Side-chain replacements in an antibody Fv modelled against L-fucose mutarotase

The Fv covered a surface of L-fucose mutarotase formed mostly by helices and loops, where aromatic and aliphatic side chains lay among serines and charged residues. All structures and binding outcomes described here came from computation, and none was measured experimentally.

Target sequence: MTEVDILADVNFPTSSICQCGPVEIRADGLGIPQLLEAILKLLPLDTYVESPAAVMELVPSDKERGLQTAVWKEYESILFRASCTKALAKIERFEFYERAKKAFAVVATGEMALYGNLILKKGVLALSPP

Starting Fv: VH: QVQLQQSGAELVKPGASVKLSCKASGYTFTDYEMNWVRQRPEQGLEWIGWILAAFGITQYNEKFKGKATLTTDTSSSTAYMQLSRLTSEDSAVYFCARIEHQMPLDYWGQGTLVTVSA VL: DIVMTQSPATLSVTPGDRVSLSCRASQSIGKILHWYQQKSHESPRLLIKYTNILESGIPSRFSGSGSGSDFTLSINSVEPEDVGVYYCQNAAGSTMTFGAGTKLELK

Here is the predicted structure of the unmutated complex.
Amino acid sequence: MTEVDILADVNFPTSSICQCGPVEIRADGLGIPQLLEAILKLLPLDTYVESPAAVMELVPSDKERGLQTAVWKEYESILFRASCTKALAKIERFEFYERAKKAFAVVATGEMALYGNLILKKGVLALSPP
Amino acid sequence: QVQLQQSGAELVKPGASVKLSCKASGYTFTDYEMNWVRQRPEQGLEWIGWILAAFGITQYNEKFKGKATLTTDTSSSTAYMQLSRLTSEDSAVYFCARIEHQMPLDYWGQGTLVTVSA
Amino acid sequence: DIVMTQSPATLSVTPGDRVSLSCRASQSIGKILHWYQQKSHESPRLLIKYTNILESGIPSRFSGSGSGSDFTLSINSVEPEDVGVYYCQNAAGSTMTFGAGTKLELK
């Protein structure tokens, strides 16, 4: 059974999305890289899916102005150190919202990075190859 | 041509509710957040909240939760803001303004004056 | 909430003057700050986005600078049409907040 959770930056409409079903969890004092590292020590990602971790793709206007998303490199580093070798997927903004409405939980954080939102597909703790 | 056409001035009594409208044209209404901003006399600008019509997703300034309710009618490309239990502190000009996800407020309506008087 | 402090409250100028308007945030907001102009009896108009990116159609005499918590809007040669109130806006936090404005007026 795969659990889908959202780690939300400060600009994500967490409360509105959670009215659709997800559990709302507040972690306002934490950044997403810090929280991601802690989560991965407790729960593995689902190794049977193509993209167990995903971010929101830049909208066209932000792509045009060359917005840099340094926080995504932090996520990739943390995932690599947790033995996740699969690429960080990028999901179009409206598709990201659709997936978020179907998540188990949304964790609202204090992350101020633009495009910091992160989808995680977490697996169960079981005997699996490293 | 992007245009945001707001409803006319309102004169209301304390305790009443009012529903303001903002009709959008010249762009795909469902692709952009519609924001509402209050300007009280001799005061600056206060952000109230936004609504994304495609999903009915909202975000509110905590100060305005319970005061303002944002809705849309996609078929008429119109955003609405209902203000409840009005007091004299709510007398202001109310603007609608457009955002594309985390961008600045690029197009503004002309404003609607709300006057709350006994 | 992030408090935005603008100074001066009023600035009296002569056409042709170079002027600078200050905006200070109560905590770091990186470069996620926008500037708006509001002329008398009009809606605000976007001037500068993300600290220093000039909006299309805005005269090149306007420019912006700063980072972190300290930001400046500059007009290198003020024209009579520039009279109005200038607002800075924080867009980095969960609540968008505006400064109280700087009124630019002619002597």

Numbering runs sequentially along each chain and follows no antibody scheme, and binder residues are marked heavy or light. In the starting model, CDR-H2 lay across target Pro13, Ser16, Ile17, Phe94, Tyr97 and Glu98, while CDR-H1 met target Arg93. CDR-H3 reached target Asn11, Met56, Val59, Ser61, Arg93 and Tyr115, and the light chain covered target Val10, Arg65 and Leu114. Each variant was made from the running best, initially this design, and compared with it.

Variant 1. Heavy Glu33 to Pro, heavy Phe55 to Tyr and light Gly93 to Ala were made together. The glutamate had formed a salt bridge with target Arg93, the phenylalanine had rested on target Phe94, Tyr97 and Glu98, and the glycine had grazed target Val10, Asn11 and Met112. The predicted effect was strongly negative, and the starting design was kept. The variant could not be placed reliably on the target, so its contacts were unknown. Losing the salt bridge to a backbone-constraining proline was a plausible cause, though not an isolated one.

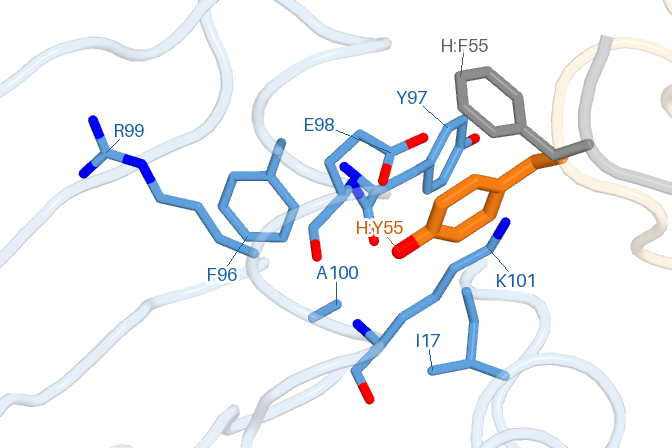
Heavy Phe55 to Tyr, overlaid on the earlier pose near target Tyr97, Glu98 and Lys101, with the old side chain gray, the new one orange and target residues blue. Throughout, dashed lines are the polar contacts of just the one model drawn; the text counts only contacts that most of the models share.

Variant 2. Heavy Ala54 to Lys changed a CDR-H2 residue that had no consistent target contact. The replacement was computed to be favorable and entered the running best. The lysine lay against target Phe94, as heavy Asp31 now also did. Its long methylene chain probably covered aromatic surface that alanine could not reach.

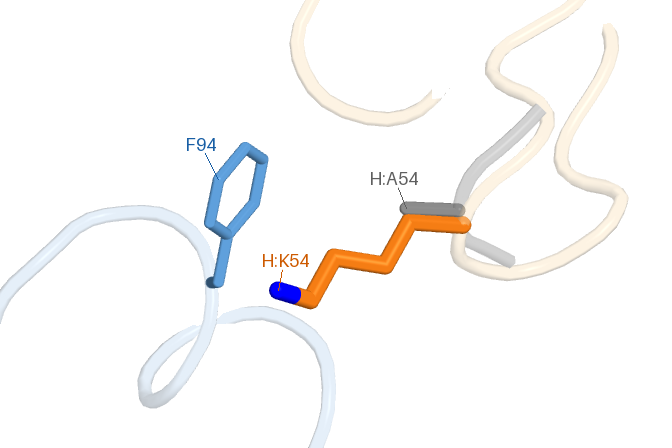
Heavy Ala54 to Lys, with target Phe94.

Variant 3. Light Ser94 to Thr added a methyl group to a CDR-L3 residue touching target Val10. The predicted effect was neutral, and serine stayed. Threonine formed a hydrogen bond to the backbone of target Val10, apparently exchanging one modest interaction for another.

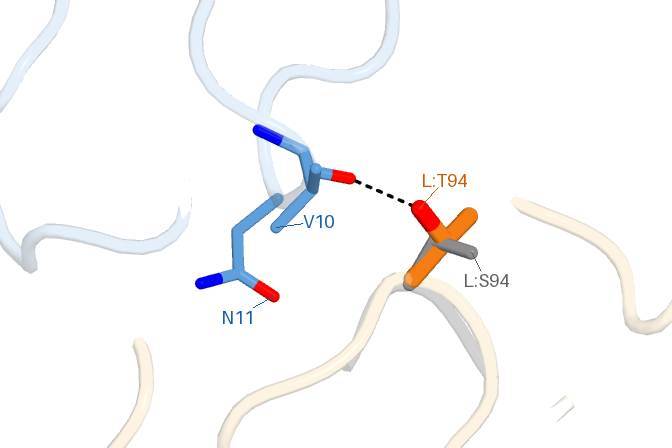
Light Ser94 to Thr, beside target Val10 and Asn11.

Variant 4. Heavy Glu100 to Lys reversed the charge of a CDR-H3 residue hydrogen-bonded to target Ser61. This was computed to be unfavorable and was dropped. Lysine found no lasting partner, and heavy Gln102 lost its contact with target Asn11. A carboxylate can accept a hydrogen bond from serine whereas an ammonium group cannot, which probably contributed.

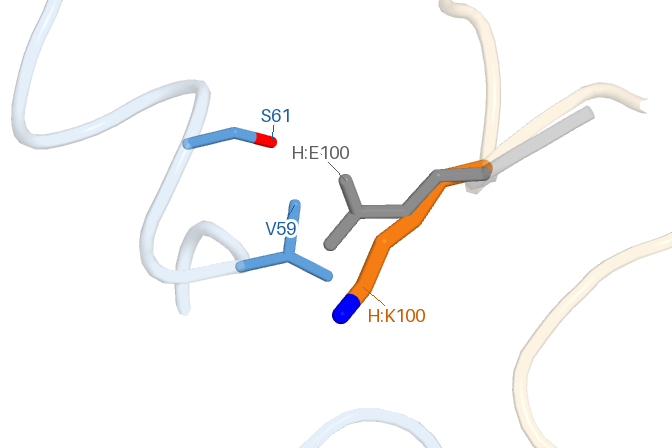
Heavy Glu100 to Lys, near target Val59 and Ser61.

Variant 5. Heavy Ile57 to Leu was paired with heavy His101 to Phe. The isoleucine had touched target Pro13, Ile17 and Tyr97, and the histidine, in CDR-H3, had sat among target Met56, Val59, Arg93 and Tyr115. The predicted effect was positive, and both replacements were carried forward. Leucine met target Ser16, Ile17 and Tyr97, while phenylalanine kept the histidine's neighbors. Heavy Asp31 lost a backbone hydrogen bond to target Arg93, and heavy Leu52 left target Phe94. A nonpolar ring may have suited the largely hydrophobic site around heavy position 101, but the two contributions could not be separated.

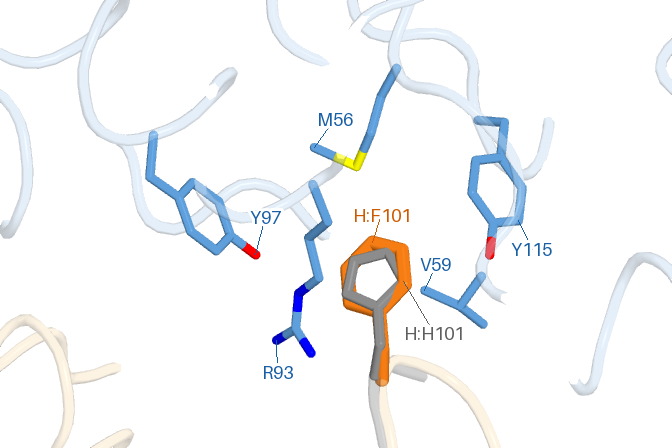
Heavy His101 to Phe, among target Met56, Val59, Arg93 and Tyr115.

Variant 6. Heavy Phe55 to Val accompanied heavy Gln102 to Arg. The phenylalanine had lain against target Phe94, Tyr97 and Glu98, and the glutamine against target Leu114. The computed outcome was essentially unchanged, so the running best stood. Valine kept the ring's partners and gained a backbone hydrogen bond to target Lys101. Arginine retained target Leu114 and hydrogen-bonded to target Asn11, while heavy Leu52 regained target Phe94 and heavy Asp31 lost it. The ring at heavy position 55 seemed dispensable, unless the arginine had masked a cost.

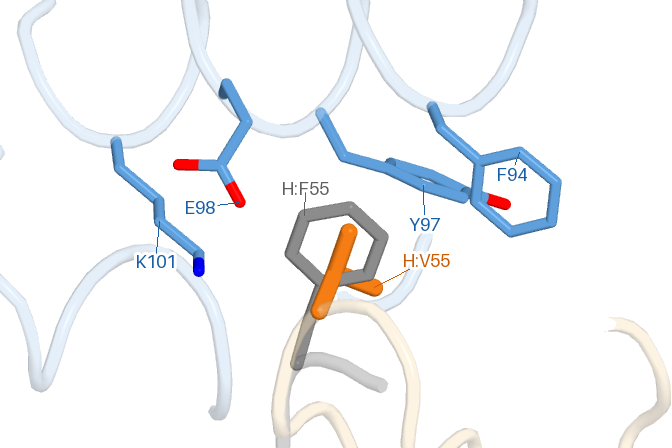
Heavy Phe55 to Val, with target Phe94, Tyr97, Glu98 and Lys101.

Variant 7. The replacements were heavy Gly56 to Phe, heavy Leu57 to Asp and light Ile53 to Asp. The glycine had brushed target Ser16, the leucine had contacted target Ser16, Ile17 and Tyr97, and the isoleucine, in CDR-L2, had just reached target Arg65. The set was computed to be strongly unfavorable and was discarded. Heavy Phe56 made no stable contact, heavy Asp57 hydrogen-bonded to target Ser16, and light Asp53 formed a salt bridge with target Arg65. CDR-H3 gained contacts, but heavy Trp50, Leu52 and Thr58 lost target Pro13, Tyr97 and Ser16, respectively. Bulk in place of glycine, or charge against a nonpolar patch, may have unseated CDR-H2.

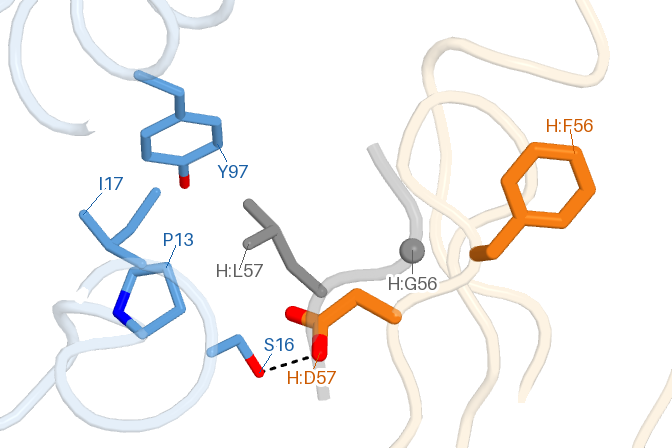
Heavy Leu57 to Asp and heavy Gly56 to Phe, near target Pro13, Ser16, Ile17 and Tyr97.

Variant 8. Heavy Phe55 to Trp and heavy Leu57 to Met altered residues that both touched target Tyr97. The former had also met target Phe94 and Glu98, and the latter target Ser16 and Ile17. A large negative effect was predicted, and neither was retained. Tryptophan added target Lys101 to the old partners, and methionine traded target Ile17 for Pro13. Despite some gains elsewhere, heavy Trp50 left target Pro13, heavy Leu52 left target Tyr97, and light Tyr50 lost its hydrogen bond to target Arg65. The larger ring or the longer chain probably displaced neighboring residues.

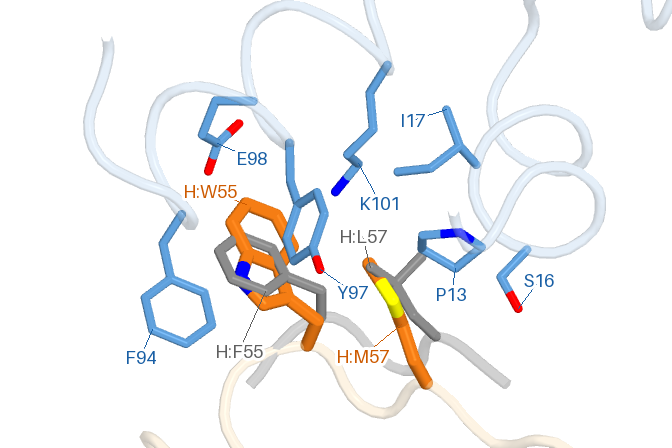
Heavy Phe55 to Trp and heavy Leu57 to Met, with target Pro13, Ser16, Phe94, Tyr97 and Lys101.

Variant 9. Heavy Glu100 to Val was combined with light Ile53 to Glu. The old glutamate had hydrogen-bonded to target Ser61, and the isoleucine had made marginal contact with target Arg65. The pair was computed to be unfavorable, leaving the running best in place. Valine only skimmed target Ser61, while light Glu53 formed a salt bridge with target Arg65. As in variant 4, losing the bond to the serine was the likely cost.

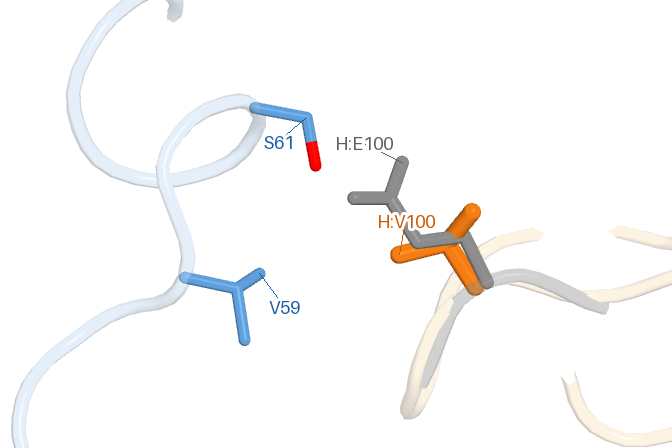
Heavy Glu100 to Val, beside target Val59 and Ser61.

Variant 10. Heavy Phe55 to Val, heavy Leu57 to Ile and light Ser94 to Gly came together. The phenylalanine had contacted target Phe94, Tyr97 and Glu98, the leucine target Ser16, Ile17 and Tyr97, and the serine target Val10. Their predicted effect was positive, and this variant became the running best. Valine touched target Phe94 and Tyr97, and isoleucine touched target Ser16 and Tyr97. Backbone hydrogen bonds joined heavy Val55 to target Lys101, light Gly94 to target Asn11 and heavy Asp31 to target Arg93. Heavy Leu52 also gained target Phe94, and heavy Gln59 gained target Pro13. Smaller side chains may have let the loops settle closer, although no single replacement could be credited.

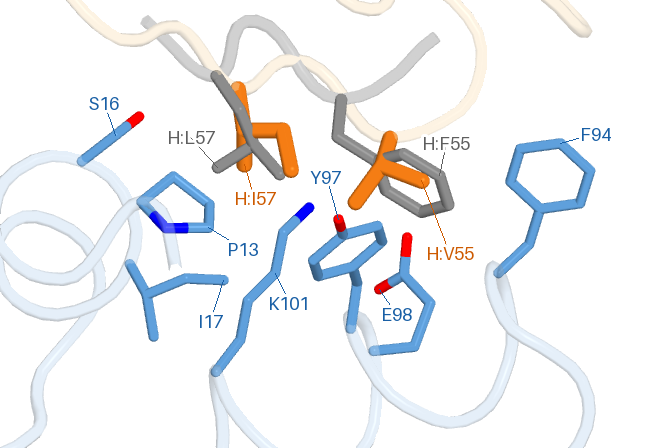
Heavy Leu57 to Ile and heavy Phe55 to Val, with target Ser16, Phe94, Tyr97 and Lys101.

Variant 11. Heavy Asp31 to Glu lengthened a CDR-H1 residue that touched target Phe94 and hydrogen-bonded through its backbone to target Arg93. No appreciable change was predicted, and aspartate remained. Glutamate made the same interactions, which presumably depended little on side-chain length.

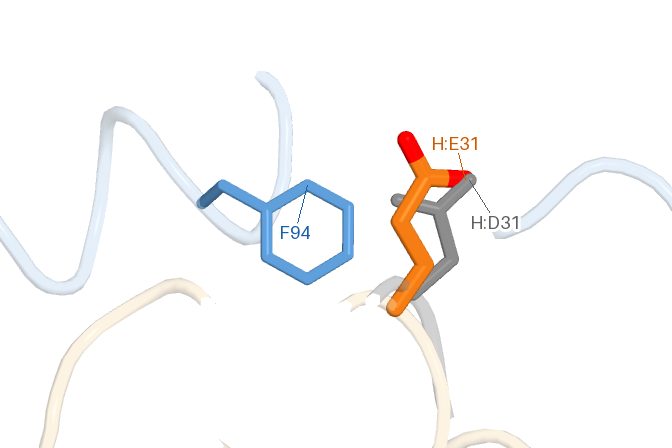
Heavy Asp31 to Glu, next to target Phe94.

Variant 12. The light chain received Ser28 to His, Tyr50 to Asp and Ala91 to Leu. The tyrosine had lain against target Arg65 and hydrogen-bonded to it, while the serine and alanine had lightly touched target Met112 and Asn11, respectively. The predicted effect was negative, and none was adopted. Aspartate formed a salt bridge with target Arg65, histidine had no persistent contact, and leucine still only grazed target Asn11. An ion pair, which carries a desolvation cost, may have been a poor substitute for the tyrosine, though the other replacements could have contributed.

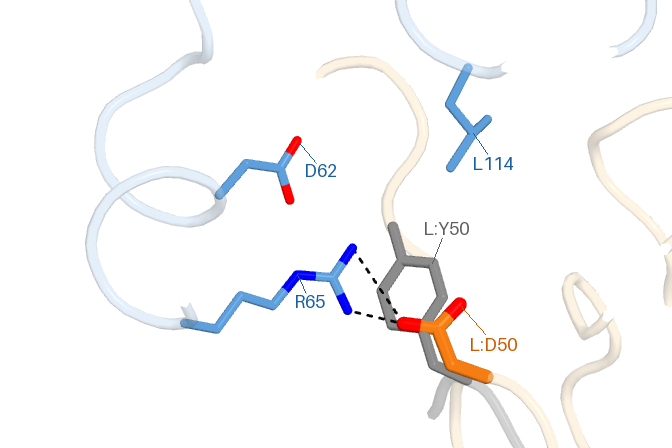
Light Tyr50 to Asp, with target Asp62, Arg65 and Leu114.

Variant 13. Heavy Trp50 to Phe and heavy Lys54 to Trp changed CDR-H2 residues resting on target Pro13 and Phe94, respectively. Computed to be strongly unfavorable, the variant was set aside. The new tryptophan still met target Phe94, but the phenylalanine held no regular contact. Heavy Asp31 lost target Arg93 and Phe94, and heavy Gln59 lost target Pro13, which heavy Ile57 now touched. The smaller ring may have fallen short of the proline, or the added bulk may have pushed CDR-H1 away.

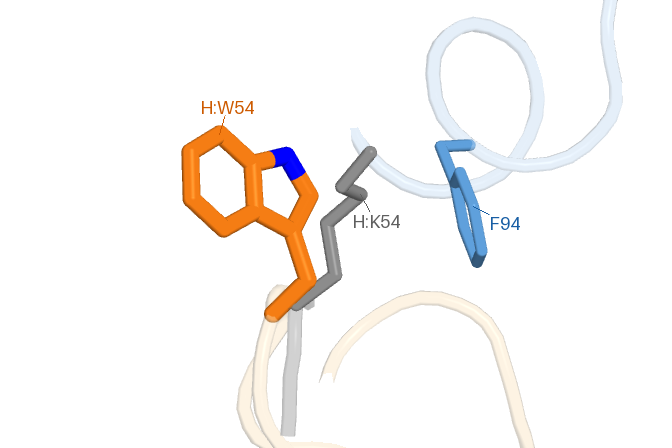
Heavy Lys54 to Trp, with target Phe94.

Variant 14. Heavy Thr58 to His changed a CDR-H2 residue whose backbone hydrogen-bonded to target Ser16. The replacement was computed to be neutral, and threonine was kept. Histidine preserved the bond and also leaned on that serine, suggesting that the backbone supplied the useful interaction here.

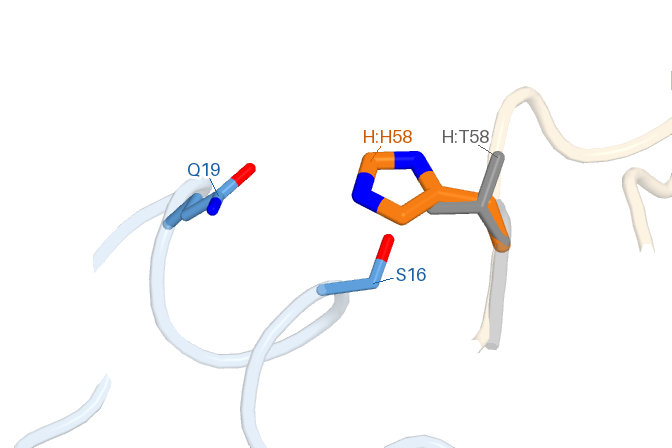
Heavy Thr58 to His, near target Ser16 and Gln19.

The best design overall was variant 10, which was computed to be far more favorable than the start and had a confidently predicted interface. It carried heavy Ala54 to Lys, heavy Phe55 to Val, heavy His101 to Phe and light Ser94 to Gly, with heavy position 57 back at its original isoleucine.

Final Fv: VH: QVQLQQSGAELVKPGASVKLSCKASGYTFTDYEMNWVRQRPEQGLEWIGWILAKVGITQYNEKFKGKATLTTDTSSSTAYMQLSRLTSEDSAVYFCARIEFQMPLDYWGQGTLVTVSA VL: DIVMTQSPATLSVTPGDRVSLSCRASQSIGKILHWYQQKSHESPRLLIKYTNILESGIPSRFSGSGSGSDFTLSINSVEPEDVGVYYCQNAAGGTMTFGAGTKLELK

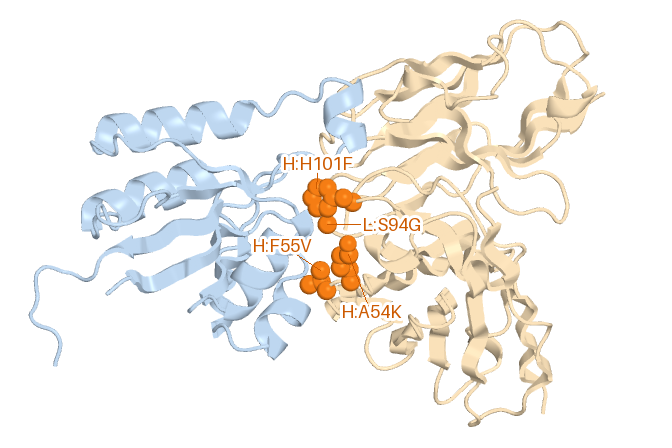
The whole final complex, with the target pale blue, the binder pale orange and side chains that differ from the start as orange spheres.

The predictions favored a binder with CDR-H2 seated across target Pro13, Ser16, Phe94 and Tyr97. On the heavy chain, this meant tryptophan at 50, leucine at 52, lysine at 54, and branched aliphatic residues at 55 and 57. They also favored a nonpolar ring at heavy 101 and a hydrogen-bond acceptor at heavy 100 for target Ser61. The best model retained heavy Glu33 opposite target Arg93 and light Tyr50 against target Arg65, and placed light Gly94 beside target Asn11. Many of these preferences rested on combined replacements, while heavy 31 and 58 each tolerated the single change tried.

The predictions argued against removing heavy Glu100 and against combinations that put bulk or charge at heavy 55 to 57. New salt bridges to target Arg65 never rescued a variant. Above all, they favored keeping heavy Trp50 on target Pro13, a contact missing from every strongly unfavorable variant that could be modelled reliably.